# Mutating a minibinder against a Corynebacterium peptidase

The target is a peptidase from Corynebacterium.

Target sequence: MADKVLIITGDGGETLEVLYPYERMREAGYEPVVAALHTDRKIQLVVHDFSDDFDTYTEKLGHTWPADIAIKDVNVGDYAGLIIPGGRAPEYLRLDKDVLRVVREFNEAGKPIAATCHGPMILAQAGILEGRSCAGFGMISPDVTGAGATYEDGDSVVSDNLVTARAWNDNGPWMGAFLKLLG

Starting binder: QRFTEREERFLERAFRRAMRVAGSEEELRRAAARILRGYGRDDPEFQEFFRQLFERFLAEFRRRLAQ

In silico complex, binder last:
Amino acid sequence: MADKVLIITGDGGETLEVLYPYERMREAGYEPVVAALHTDRKIQLVVHDFSDDFDTYTEKLGHTWPADIAIKDVNVGDYAGLIIPGGRAPEYLRLDKDVLRVVREFNEAGKPIAATCHGPMILAQAGILEGRSCAGFGMISPDVTGAGATYEDGDSVVSDNLVTARAWNDNGPWMGAFLKLLG
Amino acid sequence: QRFTEREERFLERAFRRAMRVAGSEEELRRAAARILRGYGRDDPEFQEFFRQLFERFLAEFRRRLAQ
């Protein structure tokens, strides 16, 4: 029986940050389950690139991808761990009461949580970062510190059950550390 | 049924965090109830495993309160 891992994303999720964990979990013998606000249509993912001569990330349309379950219907007991990719999706997902409930429940249960890029904005809003080390996309470091965390510029920052990273270029170390927490 | 070493590690993290924030035995027991719900397991073997593990942490908590 394959253990399930939940991926919370939606329209504007970063393509590499959703799909690399998705396939890496399958390779490791887990069943990834994509949760989004809506399941009646495919998610529109995006591609973010970074350049030294541009003040922020650029954005193009990426793959479309099915959502397997609505976030409101998630039972945390069904999953071994939680993955929160970045992109633009965290900007609105952090406002959703069911997203915040699910994050809080995973954390309280001691289950591994992985977040990258803008994903830590959701952790900040959920109120689970006090006294913890946390990475993320560099431009959201004020959101991380404002939530009581120490921002760390790293590719796989581990704090108890939480592992965080900066963006898709950290995907390898990020998922490697998450897999270690899963055991 | 046997419980995975993984589930035991997750629960130990959850109980240690609950012990750090709880101010009373009643608060710790309420936290344990929430932790149990996060696993969605009502099978008797898991319930007994959970109870035995929690009792170990509860005993430690009581010793710290007595100091």
């Amino acid at each position: 029986m394959a253990d399930k891992v939940l991926i919370i994303t939606g329209d504007g999720g970063e393509t590499l940050e959703v799909l690399y964990p998705y396939e890496r979990m399958r390779e490791a013998g887990y069943e990834p389950v994509v949760a989004a606000l809506h399941t009646d249509r495919k998610i529109q993912l995006v591609v973010h690139d970074f350049s030294d001569d541009f003040d922020t990330y650029t954005e193009k349309l990426g793959h479309t991808w099915p959502a397997d379950i609505a976030i409101k219907d998630v039972n945390v007991g069904d999953y071994a761990g939680l993955i929160i990719p970045g992109g633009r999706a965290p900007e609105y997902l952090r406002l959703d009461k069911d997203v915040l409930r699910v994050v809080r429940e995973f954390n309280e249960a001691g289950k591994p949580i992985a977040a990258t890029c803008h994903g830590p904005m959701i952790l900040a809003q959920a109120g689970i970062l006090e006294g913890r080390s946390c990475a993320g996309f560099g431009m959201i470091s004020p959101d991380v510190t404002g939530a009581g965390a120490t921002y760390e510029d790293g590719d796989s920052v581990v704090s108890d059950n939480l592992v965080t990273a900066r963006a898709w270029n950290d995907n390898g170390p990020w998922m490697g550390a998450f897999l270690k927490l899963l055991g | 049924q046997r419980f995975t070493e993984r589930e035991e590690r997750f629960l130990e993290r959850a109980f240690r965090r609950a012990m750090r924030v709880a101010g009373s035995e009643e608060e710790l027991r309420r936290a344990a109830a929430r932790i149990l719900r996060g696993y969605g397991r009502d099978d008797p073997e898991f319930q007994e495993f959970f109870r035995q593990l929690f009792e170990r942490f509860l005993a430690e908590f009581r010793r710290r309160l007595a100091q």

All structures and binding effects here are computed predictions, not measurements.

## Arg9Gln/Arg13Ile

Q: Binder Arg9 grazes the target's C-terminus, while Arg13 hydrogen-bonds to the target's Gly110 backbone and rests against Asp160 and Asn161. Does Arg9Gln/Arg13Ile reduce the predicted hold?

A: No, it is about the same, so the starting design remains the reference. Gln9 makes no lasting contact. Ile13 loses the hydrogen bond but touches the same target residues, which may compensate.

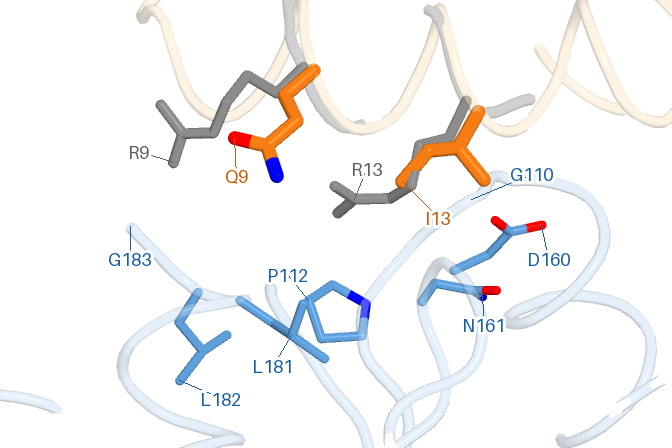
Arg9Gln/Arg13Ile near target Gly110, Asp160, Asn161 and Leu182, with old side chains gray, new ones orange and target residues blue. The close-ups each come from a single predicted structure, whose polar contacts are dashed; the text follows the consensus of the predictions, so the two can differ.

## Tyr39Lys/Gly40Pro

Q: Tyr39, in the binder's second helix, hydrogen-bonds to the target's Ala109 backbone and lies against Ala109 and Lys111. Gly40, in the following loop, brushes target Gly77. Is binding predicted to improve with Tyr39Lys/Gly40Pro?

A: No, it is far worse, and no reliable complex emerges. Lysine may be repelled by target Lys111, or proline may distort the loop.

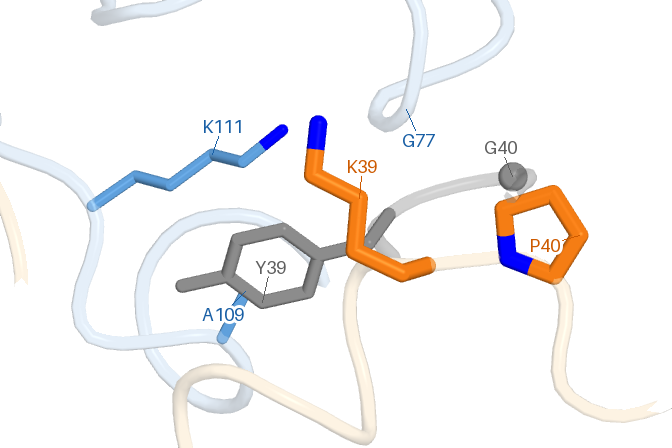
Tyr39Lys/Gly40Pro with target Gly77, Ala109 and Lys111.

## Gly38Ala/Tyr39Trp/Phe49Ala

Q: Binder Gly38 hydrogen-bonds through its backbone to target Gly77 and Lys111, Tyr39 covers target Ala109 and Lys111, and Phe49 has no steady target contact. Does Gly38Ala/Tyr39Trp/Phe49Ala change the modelled hold?

A: Not really, and the reference stays. Ala38 trades the hydrogen bonds for contact with target Glu105 and Ala109, perhaps an even exchange. Trp39 keeps tyrosine's contacts, and Ala49 stays off the interface.

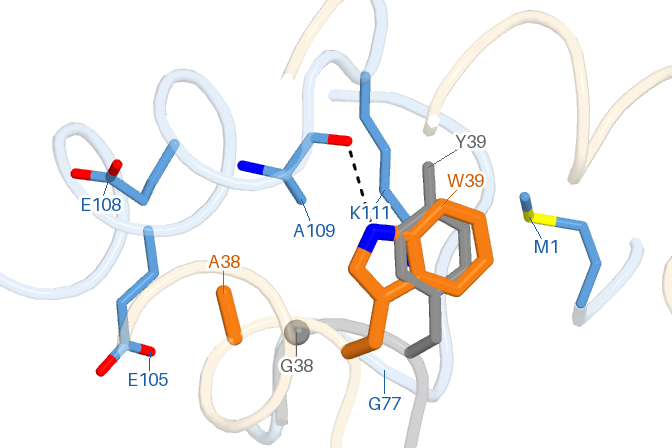
Gly38Ala and Tyr39Trp with target Gly77, Glu105, Ala109 and Lys111.

## Phe10Met/Arg13Lys/Arg34Asn

Q: Binder Phe10 sits against target Gly110, Lys111, Pro112 and Leu182. Arg13 bonds to the target's Gly110 backbone, and Arg34 forms a salt bridge with target Glu108. Is Phe10Met/Arg13Lys/Arg34Asn predicted to bind more tightly than the reference?

A: No, much more weakly, with no dependable placement. Losing the salt bridge is a plausible cause, though the other mutations may contribute.

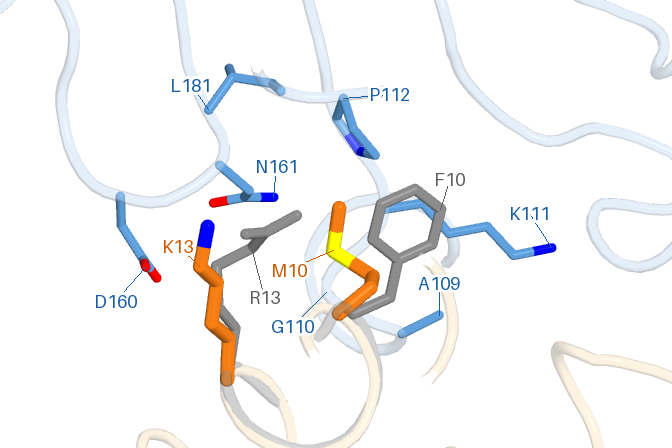
Phe10Met and Arg13Lys, overlaid on the reference pose, near target Gly110, Lys111, Pro112 and Asp160.

## Arg34Glu

Q: Arg34, in the binder's second helix, pairs with target Glu108. Does Arg34Glu alone loosen the predicted hold?

A: Yes, greatly, and the binding mode becomes uncertain. Attraction presumably turns into repulsion. Together with the previous trial, this suggests that Glu108 wants a positive partner.

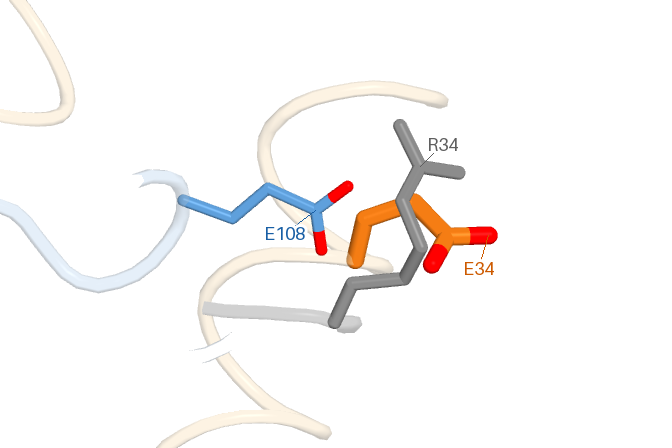
Arg34Glu with target Glu108.

## Tyr39His

Q: Binder Tyr39 leans on target Ala109 and Lys111. Is computed binding better with Tyr39His?

A: No, about the same. His39 preserves those contacts and the hydrogen bond to the Ala109 backbone, although binder Phe10 loses touch with target Leu182. A different aromatic ring that can donate a hydrogen bond apparently serves as well.

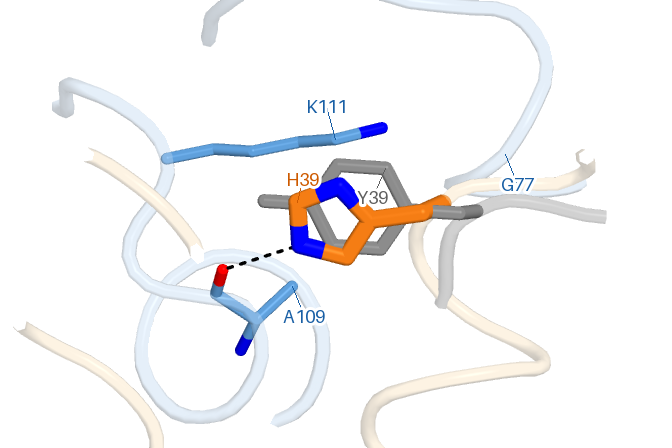
Tyr39His with target Gly77, Ala109 and Lys111.

## Phe10Gln

Q: Phe10, in the binder's first helix, spans target Gly110, Lys111, Pro112 and Leu182. If we swap in Phe10Gln, does the predicted hold differ?

A: Yes, it weakens. Gln10 keeps the other contacts but loses Leu182. A long polar side chain may fill this space without repaying the cost of shedding its water.

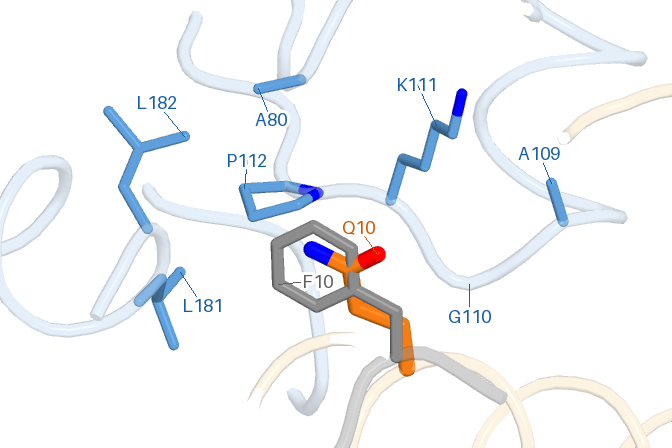
Phe10Gln with target Gly110, Lys111, Pro112 and Leu182.

## Arg17Thr

Q: Binder Arg17 forms a salt bridge with target Asp160 and hydrogen-bonds to Asn161 and the Asn107 backbone, despite the target's positive Arg132 nearby. Is Arg17Thr expected to bind more tightly?

A: No, far more weakly, and it finds no convincing position. Threonine is uncharged and probably too short to sustain this polar network.

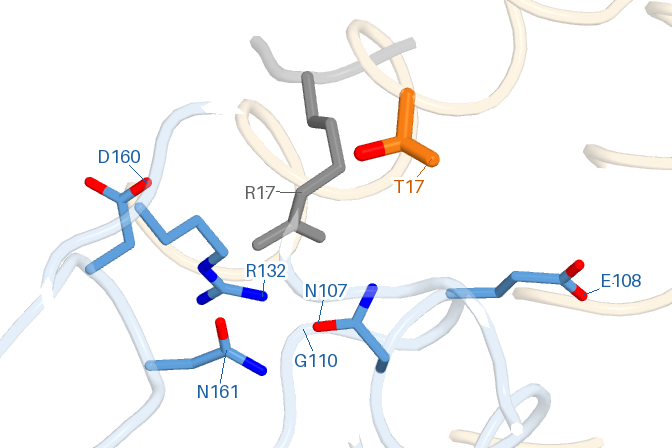
Arg17Thr with target Asn107, Arg132, Asp160 and Asn161.

## Phe10Ser/Gly38Ala/Phe49Ala

Q: Binder Phe10 covers the target's Gly110 to Pro112 loop and Leu182, Gly38 bonds to target Gly77 and Lys111, and Phe49 lies off the interface. Does Phe10Ser/Gly38Ala/Phe49Ala reduce the modelled hold?

A: No, it becomes firmer, and this is the new reference. Ser10 touches only target Lys111, while Ala38 meets Glu105, Glu108 and Ala109. Binder Arg6 gains contact with target Tyr30, and both Arg6 and Arg9 now hydrogen-bond to the target's Leu182 backbone, though Arg6 no longer nestles against that residue. Serine, being smaller than glutamine, may let the helix settle differently, but this trial cannot apportion the credit.

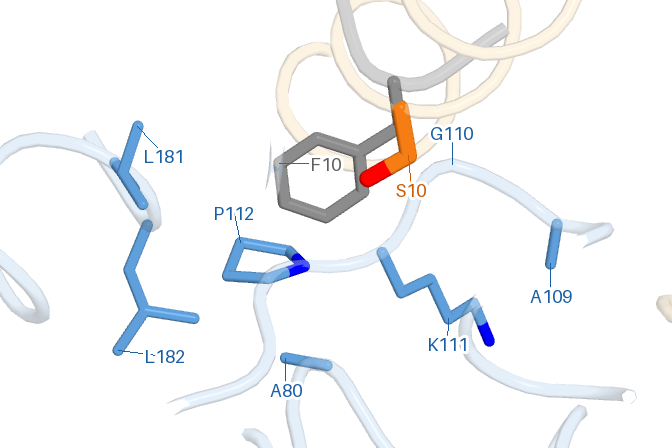
Phe10Ser with target Gly110, Lys111, Pro112 and Leu182.

## Arg6Phe/Arg13Val/Arg20Glu

Q: Binder Arg6 pairs with target Asp3 and bonds to Tyr30 and Leu182. Arg13 bonds to the backbones of target Gly110 and Leu181, and Arg20 pairs with target Asp160. Does Arg6Phe/Arg13Val/Arg20Glu improve predicted binding?

A: No, it is far worse, with no trustworthy complex. Phenylalanine and valine side chains cannot make these polar bonds, and Glu20 may repel Asp160. Any of these could be responsible.

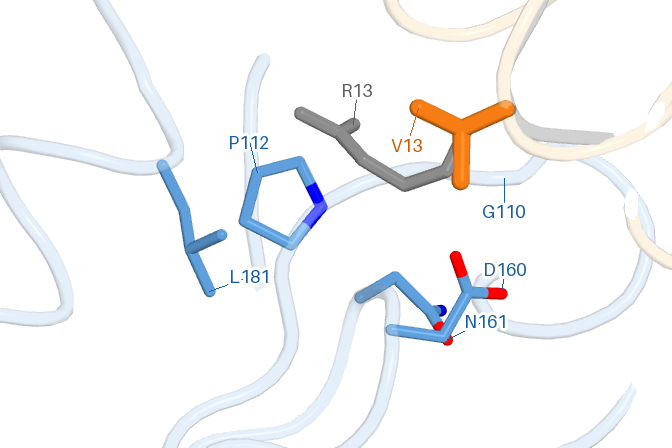
Arg13Val, overlaid on the reference pose, near target Gly110, Asp160, Asn161 and Leu181.

## Arg2Lys/Arg6Glu/Ala14Asn

Q: Binder Arg2 has no stable target contact, Arg6 pairs with target Asp3, and Ala14 skims target Glu108 to Gly110. Does Arg2Lys/Arg6Glu/Ala14Asn alter the computed hold?

A: Yes, it drops sharply, and the binder's placement is unresolved. Glu6 probably repels Asp3, and Asn14 may crowd a close approach.

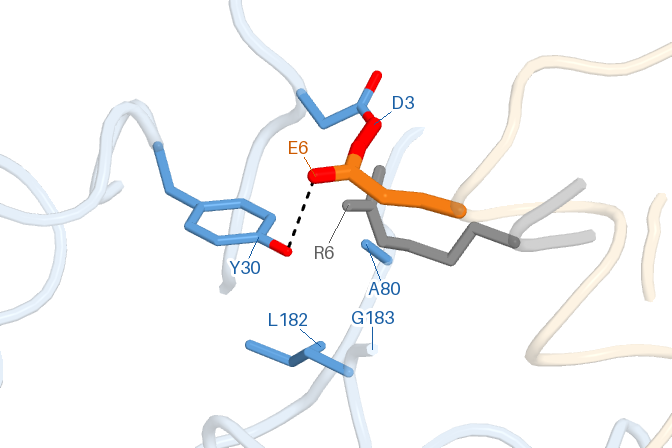
Arg6Glu with target Asp3, Tyr30, Leu182 and Gly183.

## Tyr39Trp

Q: Binder Tyr39 still lies over target Ala109 and Lys111, bonding to the Ala109 backbone. Is Tyr39Trp predicted to bind more tightly than the reference?

A: Yes, and it becomes the reference. Trp39 keeps these contacts, and its broader ring may cover them better. Binder Arg6 regains close contact with target Leu182, while Ile35 leaves target Glu108. This design differs from the neutral Gly38Ala/Tyr39Trp/Phe49Ala variant only by Ser10, suggesting that serine helps in this setting.

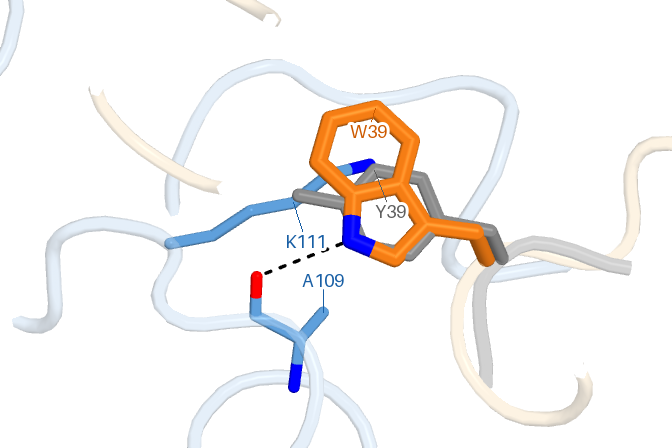
Tyr39Trp with target Ala109 and Lys111.

## Glu7Asp/Arg9Leu

Q: Binder Glu7 makes no lasting target contact, and Arg9 hydrogen-bonds to the target's Leu182 backbone. Does Glu7Asp/Arg9Leu weaken the predicted hold?

A: No, it strengthens, and both mutations join the reference. Asp7 stays clear, and Leu9 only grazes target Leu182 and Gly183, so their own contacts do not explain the gain. A small shift may be involved: binder Arg13 now presses on target Gly110, Trp39 makes a backbone hydrogen bond with target Gly77, and Arg41 also reaches Gly77.

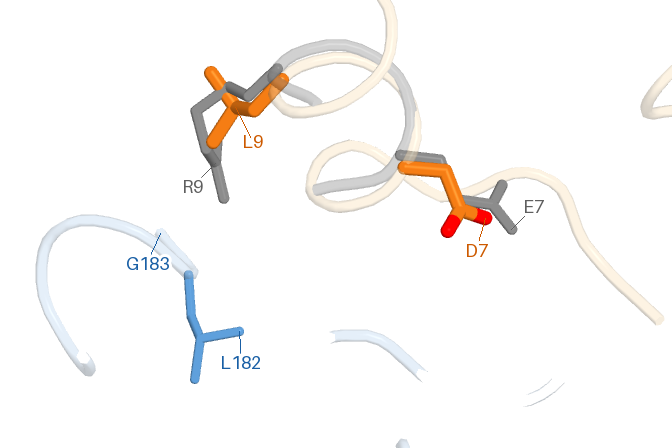
Glu7Asp/Arg9Leu with target Leu182 and Gly183.

## Arg6Gln/Arg13Gly/Gly40Ile

Q: Binder Arg6 engages target Asp3, Tyr30, Leu182 and Gly183. Arg13 bonds to target Gly110 and Leu181, and Gly40 brushes target Asn75. Is modelled binding better with Arg6Gln/Arg13Gly/Gly40Ile?

A: No, far worse, with no credible binding mode. Gln6 cannot form the salt bridge, Gly13 may loosen the helix, and Ile40 may strain the loop. Their effects cannot be separated.

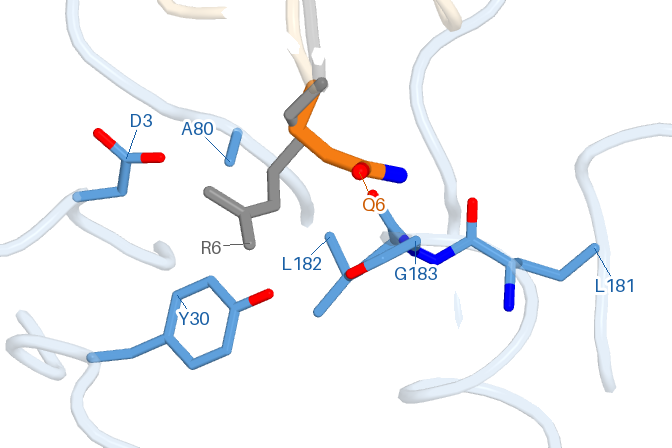
Arg6Gln, overlaid on the reference pose, near target Asp3, Tyr30, Leu182 and Gly183.

## Leu11Phe

Q: Leu11, in the binder's first helix, makes only glancing contact with target Ala109. Does Leu11Phe change the predicted hold?

A: Yes, it falls greatly. Phe11 still just skims Ala109. Binder Ser10 gains a hydrogen bond to target Gly110, but Arg13 and Arg17 lose close contact with target Gly110 and Asn107, respectively, and Trp39 loses its bond to target Gly77. The bulkier ring may nudge the helices out of position.

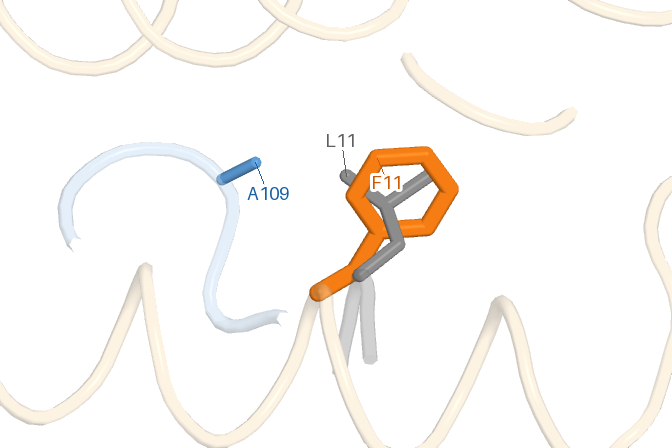
Leu11Phe with target Ala109.

## The resulting design

The best design carries Glu7Asp/Arg9Leu/Phe10Ser/Gly38Ala/Tyr39Trp/Phe49Ala. It is predicted to bind far better than the starting binder, with a confidently modelled interface.

Final binder: QRFTERDELSLERAFRRAMRVAGSEEELRRAAARILRAWGRDDPEFQEAFRQLFERFLAEFRRRLAQ

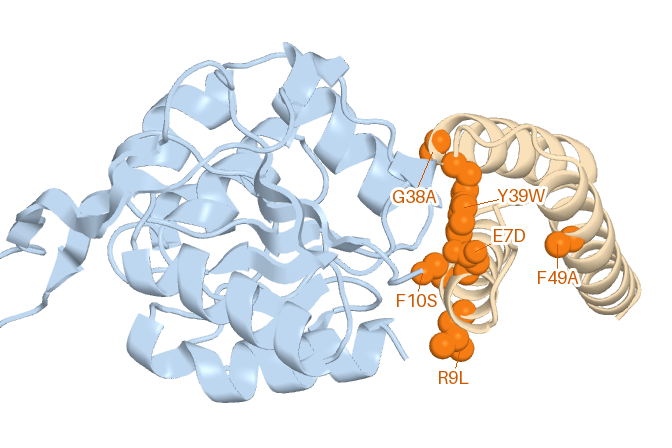
The final complex, with the target pale blue, the binder pale orange and mutated side chains as orange spheres.

## What this target wants

The predictions favor binder arginines facing the target's acidic residues: Arg17 at Asp160, Arg34 at Glu108 and Arg6 at Asp3, although position 6 was never tested alone. Binder Arg13 bonds to the target's backbone, but isoleucine was tolerated there in the starting design, alongside Gln9.

Around target Ala109 to Lys111, they favor an aromatic hydrogen-bond donor at binder position 39, preferably tryptophan, in combination with small residues at 10, 14 and 38.

They disfavor an acid at binder position 34, a short neutral residue at 17, glutamine at 10 and phenylalanine at 11. Replacing Arg6 or Gly40 also calls for caution, since every combination that did so fared far worse.